# Fitting a minibinder to a bacterial lumazine-binding protein

This site on a bacterial lumazine-binding protein posed a problem of mixed chemistry. Aromatic rings and prolines offered nonpolar surface, while glycines, polar side chains and exposed backbone lay close by. A binder had to cover the greasy parts without burying polar groups that lacked a partner.

Target sequence: MGAAAQAEDRPRSQQAAKPVYVQEYRAIVEVLNKYNEGCKQAKSSIMKPAFSEQATIFGVDANGKLAGGPIQGLFSAIDKPPFRPSPEARSAIVRIDIAGTAASARIDSNDVSGFSFTDFFNLLKVEGKWTVVSKIYHTHAAP

The starting minibinder had 65 residues, with four strands followed by a helix.

Starting sequence: MERREWPISDNKTVYLDIDDDGDATLTVKTTDDDGPDYYTKKYYGDDSDAALNQLINDIIFGLFD

Backbone model:
Amino acid sequence: MGAAAQAEDRPRSQQAAKPVYVQEYRAIVEVLNKYNEGCKQAKSSIMKPAFSEQATIFGVDANGKLAGGPIQGLFSAIDKPPFRPSPEARSAIVRIDIAGTAASARIDSNDVSGFSFTDFFNLLKVEGKWTVVSKIYHTHAAP
Amino acid sequence: MERREWPISDNKTVYLDIDDDGDATLTVKTTDDDGPDYYTKKYYGDDSDAALNQLINDIIFGLFD
């Protein structure tokens, strides 16, 4: 009976390399690329599907204090100066960590409307779809 | 000795100046019929990243609208 063999094998940590995580990884890359493309084109409509409407964006201000709020601030800002289409923009998805229905990711970006960022994202798989629920960021000065 | 600039509206431009000590000065220039007005904020030490973090937060949350 094949069911007995499956009931015996439950060391869950060693299943991270199975095809399920390959598909989850690819799905998360597609979601993160909506953010990257939205930045490159300076269009909120492109990045909006990557995010929960309840998502937040936070950074640390010049006085070391927490600064940020609803993700809608990013959407409003990306459509206006100083953001503009940036064919020179380059981004890298540096890391994706997946655990069940939760994930985190890091994106490094250069030349997004003259800015460079490191973004950390928290994602949840909500009703079968990976969705960003939190973004925190750092802005890099050029040397 | 480094200056970067961003147009943020038809009549506003942001400048970031970073001196040799790493101190950063953020300037918002607003030009109207009476000529340019300048708003300036200074950041000390190796604070150029912090100045940019402040600038990005100010843009996202509408301070230059």
């Amino acid at each position: 009976m094949g069911a007995a063999a499956q009931a015996e094998d439950r060391p869950r940590s060693q299943q991270a390399a199975k095809p399920v995580y390959v598909q989850e990884y690819r799905a998360i890359v597609e979601v993160l690329n909506k953010y990257n493309e939205g930045c490159k084109q300076a269009k909120s409509s492109i990045m909006k599907p990557a995010f929960s409407e309840q998502a937040t964006i936070f950074g640390v201000d010049a006085n070391g204090k927490l600064a940020g709020g609803p993700i809608q601030g990013l959407f409003s800002a990306i459509d206006k100066p100083p953001f503009r289409p940036s064919p020179e923009a380059r981004s890298a998805i540096v890391r994706i960590d997946i655990a069940g229905t939760a994930a985190s990711a890091r994106i490094d970006s250069n030349d997004v409307s003259g800015f460079s960022f490191t973004d950390f994202f928290n994602l949840l798989k909500v009703e079968g779809k990976w969705t960003v629920v939190s973004k925190i960021y750092h802005t890099h000065a050029a040397p | 000795m480094e200056r970067r600039e961003w147009p943020i509206s038809d009549n506003k431009t942001v400048y970031l100046d970073i001196d040799d000590d790493g101190d950063a000065t953020l300037t918002v220039k607003t030009t109207d019929d009476d000529g340019p007005d300048y708003y300036t904020k200074k950041y000390y030490g190796d604070d150029s990243d912090a100045a940019l973090n402040q600038l990005i937060n100010d843009i996202i949350f509408g301070l230059f609208d």

All structures and changes in binding described here were computed predictions, with no laboratory measurement. At each step, a script applied several mutations to the parent, the best design so far, and they were carried forward only if the variant ranked higher.

## Step 1: R4E + Q54H + I56Y

In the binder's helix, Ile56 lay against target Phe115, Phe117, Tyr137 and Thr139, and Gln54 hydrogen-bonded to the backbone of target Ala62. Arg4, on the binder's first strand, only grazed the target.

Under these mutations, the interface was predicted to become weaker. No reliable bound structure emerged, so crowding by the larger tyrosine was only a possible explanation.

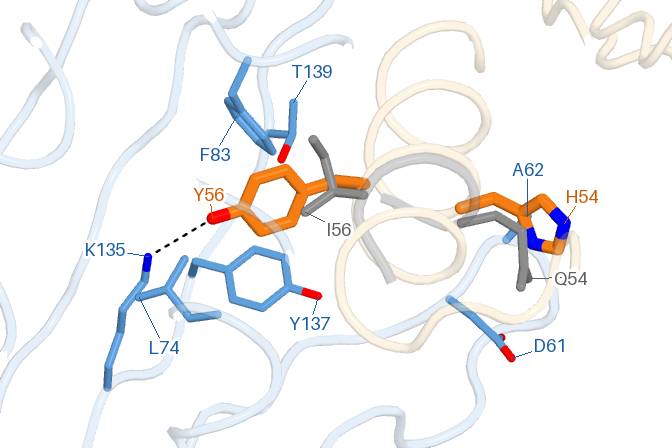
I56Y and Q54H with target Ala62, Tyr137 and Thr139; old side chains are gray, new ones orange and target residues blue. Throughout, dashed lines are the polar contacts of just the one model drawn; the discussion ignores those that don't recur across predictions.

## Step 2: I8L + S48A + I56V + N57M

On the binder's helix, Ile56 met the target's aromatic cluster, Asn57 touched target Ala67, and Ser48 brushed target Ala141. First-strand Ile8 rested on target Pro82.

After these mutations, predicted affinity was higher, and the variant became the parent. Met57 extended to target Gly68 and Tyr137, with its backbone hydrogen-bonding to the latter. Val56 kept the aromatic contacts but released target Thr139, and binder Asn53 gained a bond to target His138. Leu8 and Ala48 behaved like their predecessors, so the flexible, nonpolar methionine and smaller valine were the likelier contributors.

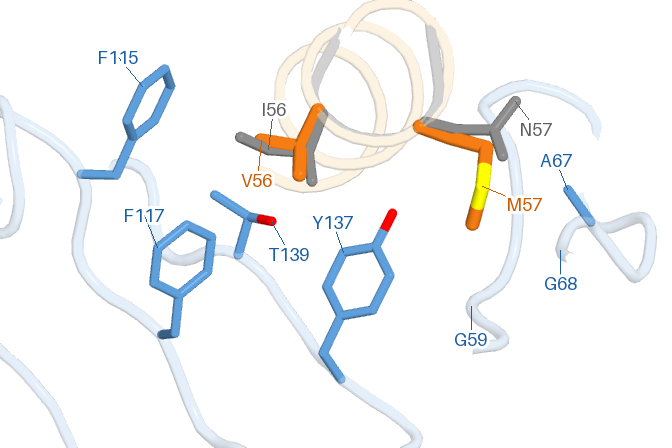
I56V and N57M with target Ala67, Gly68, Phe115, Phe117 and Tyr137.

## Step 3: R4K + T25I + N53S

The binder's helical Asn53 hydrogen-bonded to target Tyr137, His138 and Thr139, and its Arg4 to the backbone of target Ala141. Third-strand Thr25 had no steady contact.

With these mutations applied, modelled binding went up, and all three were kept. Ser53 retained the bonds to target Tyr137 and Thr139, while Lys4 bonded to the backbone of target Gly114. Binder Asp49, Gln54 and Ile59 gained contacts with target Thr139, Asp61 and Phe83, respectively, although binder Tyr43 left target Ala62. The small serine may have let the helix settle closer.

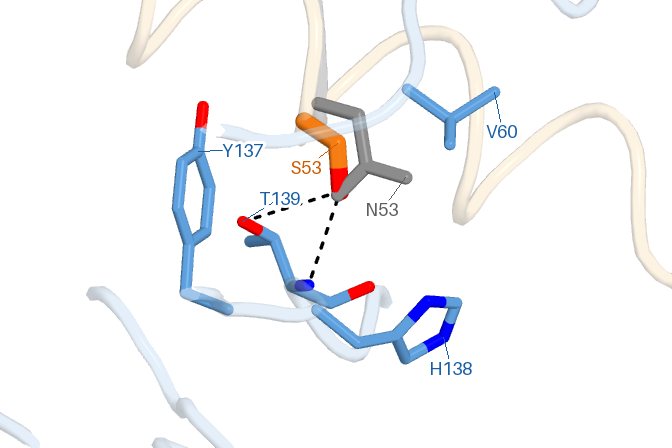
N53S with target Val60, Tyr137, His138 and Thr139.

## Step 4: K4Q + Q54L + I60V

Binder Lys4 and Gln54 bonded to the target backbone at Gly114 and Ala62. Ile60, late in the binder's helix, covered target Gly73 and Leu74.

Engineered into the parent, these mutations greatly loosened predicted binding, leaving no trustworthy placement. Leucine cannot make glutamine's side-chain hydrogen bond, and valine has less reach than isoleucine; either could have mattered.

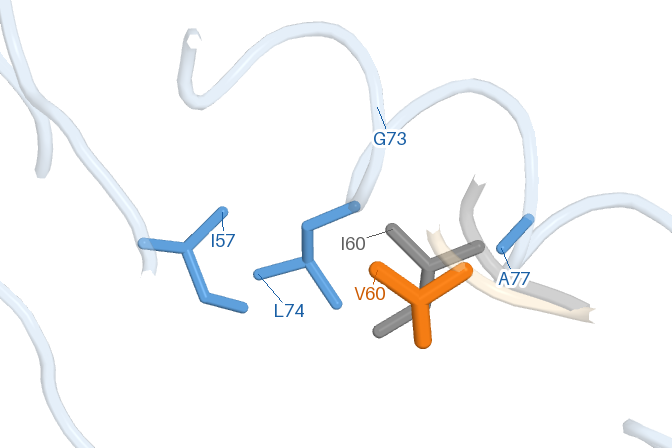
I60V with target Ile57, Gly73, Leu74 and Ala77.

## Step 5: K4R + N11D + D49E + V56I

Asp49, early in the binder's helix, bonded to target His138 and the backbone of target Ala141. Binder Val56 met the aromatic cluster, Lys4 bonded to target Gly114, and loop residue Asn11 had no steady partner.

Under this set, the computed interface became much weaker. Glu49 kept both bonds, Arg4 added one, and Ile56 regained target Thr139, but binder Ser53 lost its bonds to target Tyr137 and the Thr139 backbone. The larger helix residues may have displaced the serine between them.

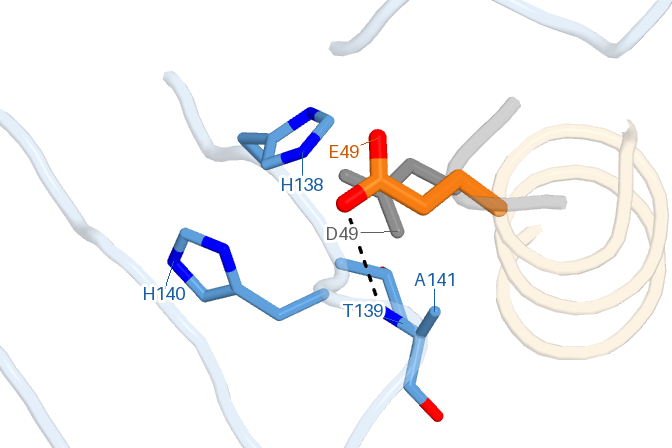
D49E with target His138, Thr139, His140 and Ala141.

## Step 6: P7E + S9N + G22Y

Pro7, on the binder's first strand, leaned on target Pro82. Neither nearby Ser9 nor third-strand Gly22 steadily touched the target.

After these mutations, expected affinity was higher, and this design became the parent. Glu7 only skimmed target Pro81 and Pro82, and Asn9 and Tyr22 made no steady contact, although binder Leu16 now reached target Ala141. The contacts did not clearly explain the gain.

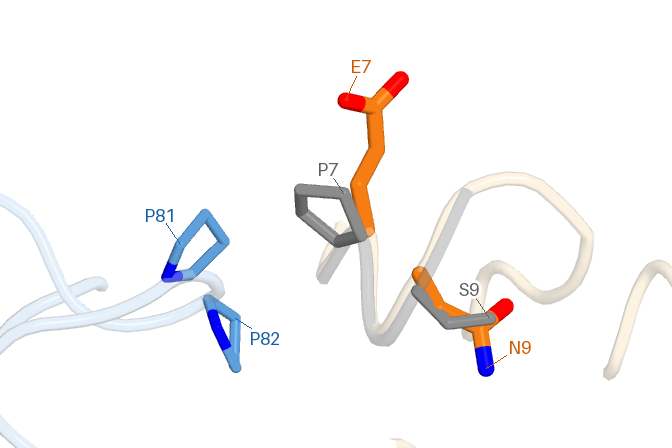
P7E and S9N with target Pro81 and Pro82.

## Step 7: Y43F + L52M + L63K

The binder's helical Leu52 sat against target Thr139 and Ala141. Its fourth-strand Tyr43 and tail residue Leu63 had no lasting contacts.

When these mutations were applied, predicted binding went down. Met52 added target Phe115, while Phe43 and Lys63 remained unengaged. Extra contact therefore did not ensure improvement, and the cause of the decline was unclear.

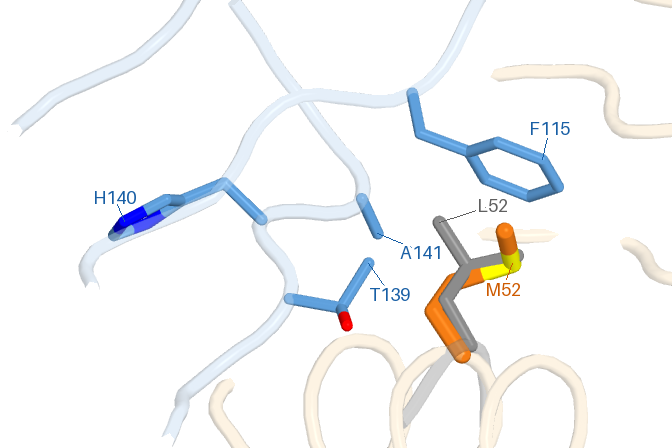
L52M with target Phe115, Thr139, His140 and Ala141.

## Step 8: K4Y + I18F + A50G + I60L

Binder Lys4 bonded to target Gly114, and Ile60 covered target Gly73 and Leu74. The binder's second-strand Ile18 and helical Ala50 made only glancing contacts.

Built into the parent, this combination sharply loosened modelled binding, and the binder could not be placed with confidence. Glycine may have destabilized the helix, or leucine's different branching may have fitted poorly at position 60.

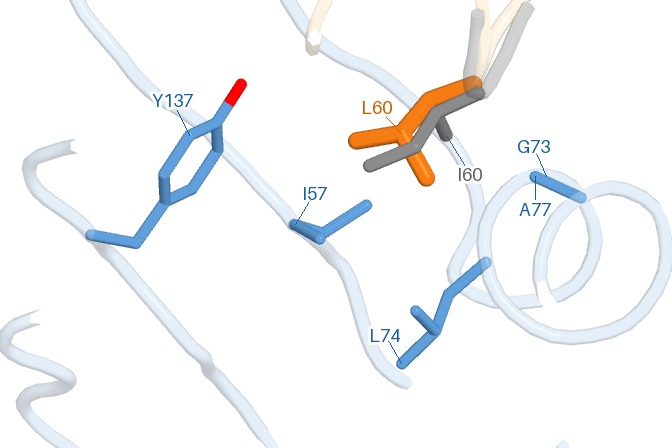
I60L with target Ile57, Gly73, Leu74 and Tyr137.

## Step 9: E7R + D49N + S53R + I60L

Binder Asp49 and Ser53 hydrogen-bonded along the target stretch from Tyr137 to Ala141. Ile60 met target Gly73 and Leu74, and Glu7 skimmed the target's prolines.

Under these mutations, the interface was predicted to become far weaker, with no dependable structure. Arginine plausibly needed more room than serine's position offered, though removing two negative charges could also have contributed.

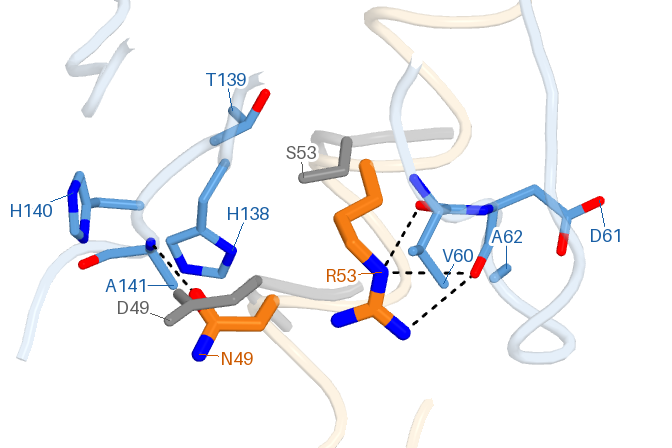
D49N and S53R with target Val60, His138, Thr139 and Ala141.

## Step 10: L16V + L52M + Q54D

The binder's second-strand Leu16 and helical Leu52 both touched target Ala141. Gln54 lay against target Asp61 and Ala62.

After these mutations, computed affinity was much lower. Val16 lost contact, while Met52 added target Phe115 and His140. Asp54 kept the backbone bond to target Ala62 but left target Asp61, and binder Ser53 lost bonds. Repulsion between the two aspartates may have shifted the helix.

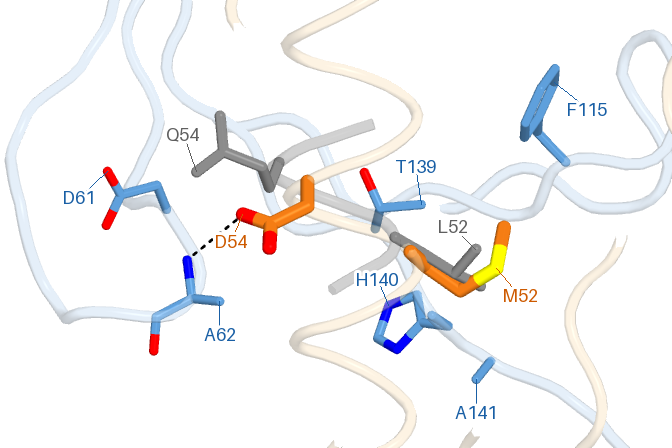
L52M and Q54D with target Asp61, Ala62, Phe115 and Thr139.

## Step 11: I18M + I60S + F61Y + D65Y

Phe61, ending the binder's helix, covered target Ile57, Gly68, Gly69, Pro70 and Gly73, while Ile60 met target Gly73 and Leu74. In the binder's tail, Asp65 formed a salt bridge with target Lys80; Ile18 grazed target Ala141.

With these changes applied, predicted binding fell steeply, and no credible complex was obtained. Adding hydroxyls to a nonpolar patch and removing the salt bridge were both plausible costs.

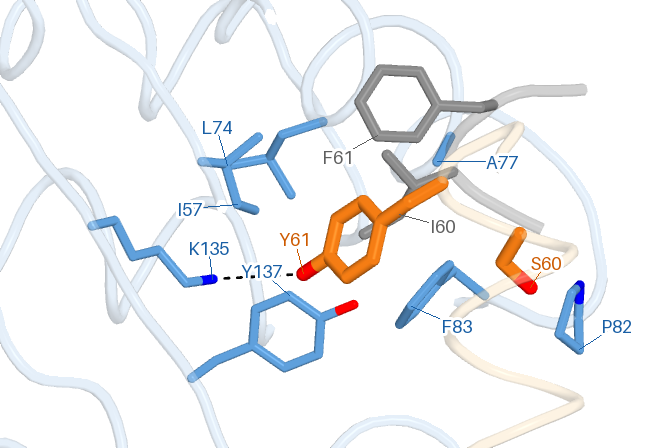
F61Y and I60S with target Ile57, Leu74, Phe83 and Tyr137.

## Step 12: L16V + Y39K + V56I + M57N

Binder Met57 spanned target Phe58, Ala67, Gly68 and Tyr137, and Val56 met the aromatic cluster. Leu16 touched target Ala141, whereas fourth-strand Tyr39 had no steady partner.

Introduced into the parent, these mutations greatly loosened expected binding. Asn57 retained only target Ala67, Ile56 again reached target Thr139, and Val16 lost contact. This reversal of two mutations from step 2 supported the valine and methionine pairing without isolating it.

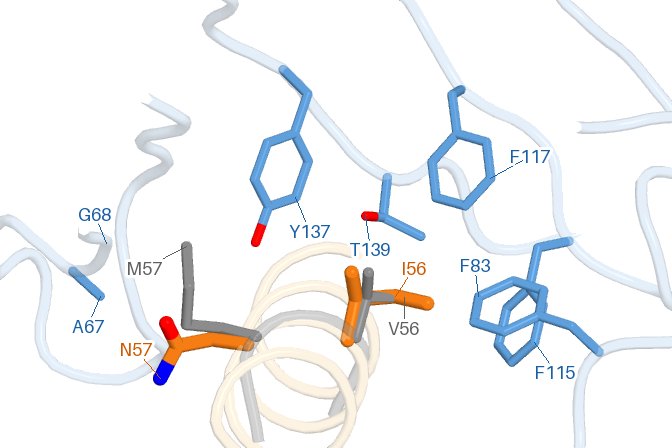
V56I and M57N with target Ala67, Gly68, Phe115, Tyr137 and Thr139.

## Step 13: T40K + L52M + Q54D

Binder Leu52 touched target Thr139 and Ala141, and Gln54 met target Asp61 and Ala62. Fourth-strand Thr40 made no stable contact.

Under this set, the modelled interface became far weaker, and its geometry was too uncertain to read. Because Leu16 was intact here, suspicion fell on L52M + Q54D, the pair shared with step 10.

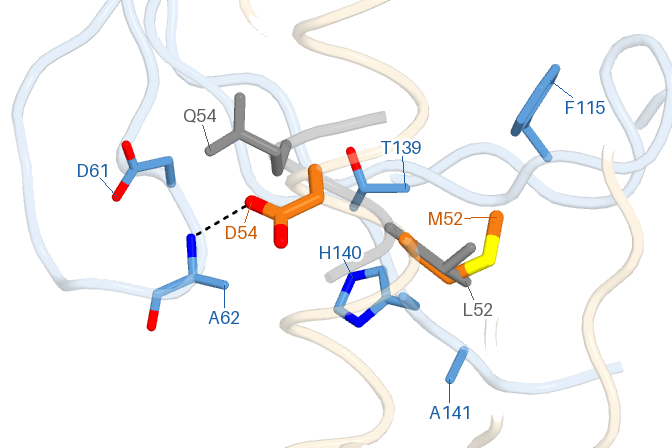
L52M and Q54D with target Asp61, Ala62, Thr139 and Ala141.

## Step 14: L52M + Q54D + F64Y

Binder Leu52 and Gln54 began with those same contacts, while Phe64, in its tail, had no regular partner.

After these mutations, predicted affinity was much lower. Met52 added target Phe115, and Asp54 kept only its backbone bond to target Ala62. Binder Ser53 lost its bond to target Tyr137. The milder decline with L52M in step 7 suggested an additional penalty from aspartate, although the accompanying mutations differed.

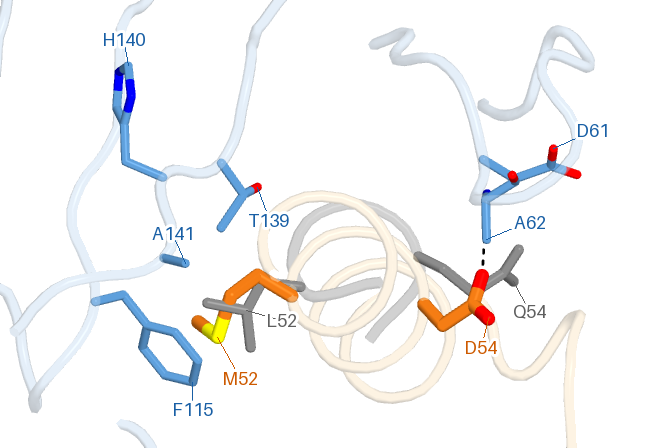
L52M and Q54D with target Asp61, Ala62, Phe115 and His140.

## Step 15: I18H + L52V + M57W

Binder Met57 reached target Phe58, Ala67, Gly68 and Tyr137. Leu52 rested on target Thr139 and Ala141, and Ile18 brushed the latter.

When these mutations were applied, computed binding dropped sharply. His18 gained a backbone bond to target Ala141 and Val52 kept leucine's partners, but Trp57 lost target Phe58 and Tyr137. A rigid indole probably could not follow the path of methionine's slender chain.

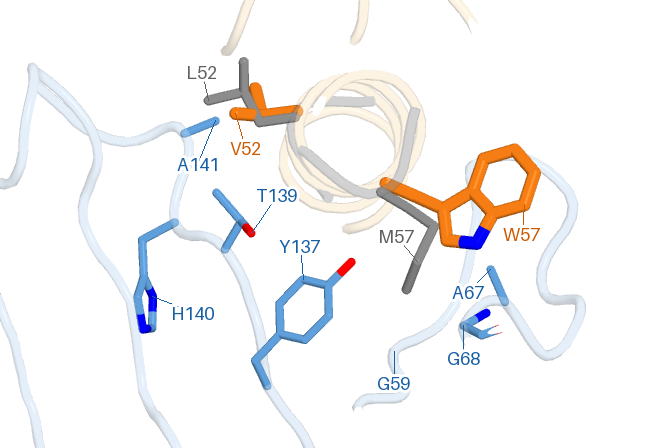
M57W and L52V with target Ala67, Gly68, Tyr137 and Thr139.

## Step 16: L8M + L52Q + S53N + D65W

Binder Ser53 bonded to target Tyr137 and Thr139, and Asp65 paired with target Lys80. Leu8 touched target Pro82, and Leu52 target Thr139 and Ala141.

Engineered into the parent, these mutations greatly loosened predicted binding. Met8 kept its partner, and Gln52 and Asn53 formed new hydrogen bonds, but the bond from position 53 to target Tyr137 and the salt bridge disappeared. The new bonds may not have repaid those losses and the cost of stripping water from two amides.

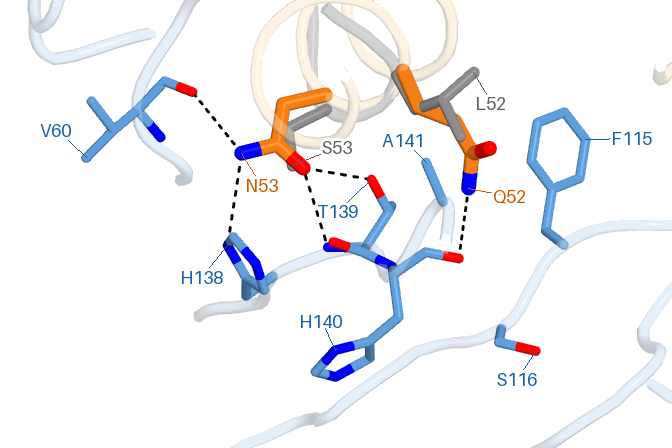
S53N and L52Q with target Val60, His138, Thr139 and His140.

## Step 17: E7Y + S53M + M57D

Binder Ser53 and Met57 both bonded through their backbones to target Tyr137, while Glu7 lightly touched the target's prolines.

Under these mutations, the interface was expected to become much weaker, and no reliable arrangement was found. Likely liabilities were the loss of serine's hydroxyl and a charge where methionine had made nonpolar contacts.

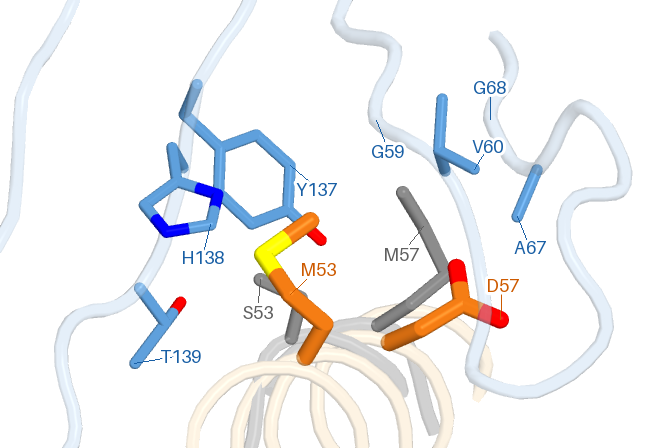
S53M and M57D with target Ala67, Gly68, Tyr137 and Thr139.

## Step 18: L52I + S53Y + L55E

Within the binder's helix, Leu52 and Ser53 both engaged target Thr139, and Leu55 grazed target Phe115.

After these mutations, modelled affinity was far lower, with the binding geometry unresolved. Tyrosine was probably too large for position 53, consistent with the arginine and methionine variants, though the other changes could have contributed.

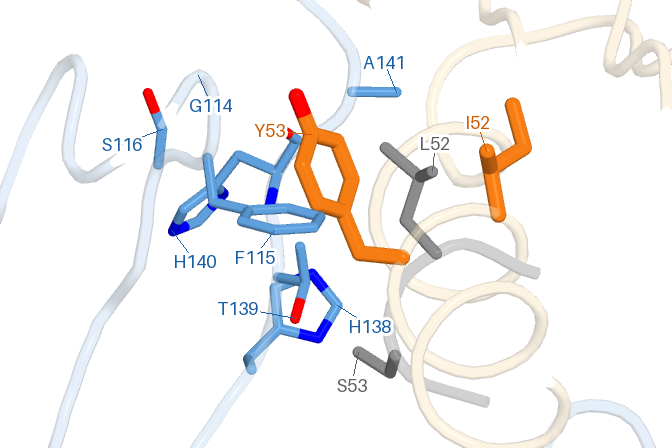
S53Y and L52I, laid onto the parent's pose, with target Phe115, His138 and Thr139.

## Step 19: A48S + Q54N + I59V

On the binder's helix, Gln54 met target Asp61 and Ala62, Ile59 touched target Pro82 and Phe83, and Ala48 brushed target Ala141.

With these mutations applied, predicted binding went down greatly, and no convincing complex remained. Asn54 and Val59 each preserved the original chemistry with one carbon fewer, suggesting that reach mattered at one or both positions.

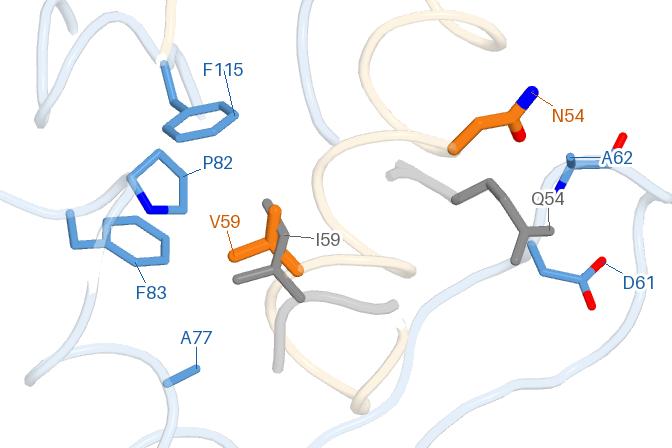
Q54N and I59V with target Asp61, Ala62, Pro82 and Phe83.

## What the predictions favored

The best design came from step 6 and ranked far above the start in predicted binding. It carried R4K + P7E + I8L + S9N + G22Y + T25I + S48A + N53S + I56V + N57M.

Final sequence: MERKEWELNDNKTVYLDIDDDYDAILTVKTTDDDGPDYYTKKYYGDDADAALSQLVMDIIFGLFD

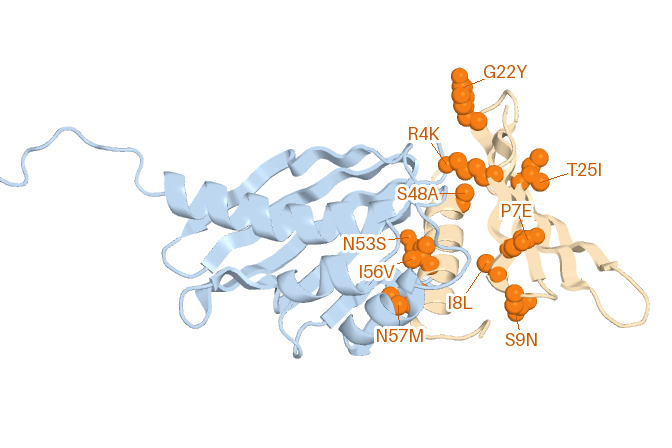
The final complex, with the target pale blue, the binder pale orange and side chains that differ from the start as orange spheres.

The binder's helix carried most of this confidently modelled interface. Since no mutation was tested alone, preferences at individual positions remained inferences.

For polar contacts, the predictions favored binder Asp49 and a small Ser53 along target Tyr137 to Ala141, with a long, neutral Gln54 beside target Asp61 and Ala62. For nonpolar contacts, they favored Leu52 on target Thr139 and Ala141, compact Val56 against the aromatic cluster, and flexible Met57 reaching target Phe58 and Tyr137. Binder Ile59, Ile60 and Phe61 covered the adjoining surface. At the edges, binder Trp6, which was never varied, and Leu8 lay on target Pro82, Lys4 bonded to target Gly114, and Asp65 paired with target Lys80.

The predictions disfavored combinations that added bulk at binder positions 53 or 56, put an acid at 54, placed a polar side chain or large ring at 57, or replaced Asp49, Leu52 or Ile60. Overall, they favored side chains sized to cover the nonpolar surface while preserving the helix's hydrogen bonds to the target.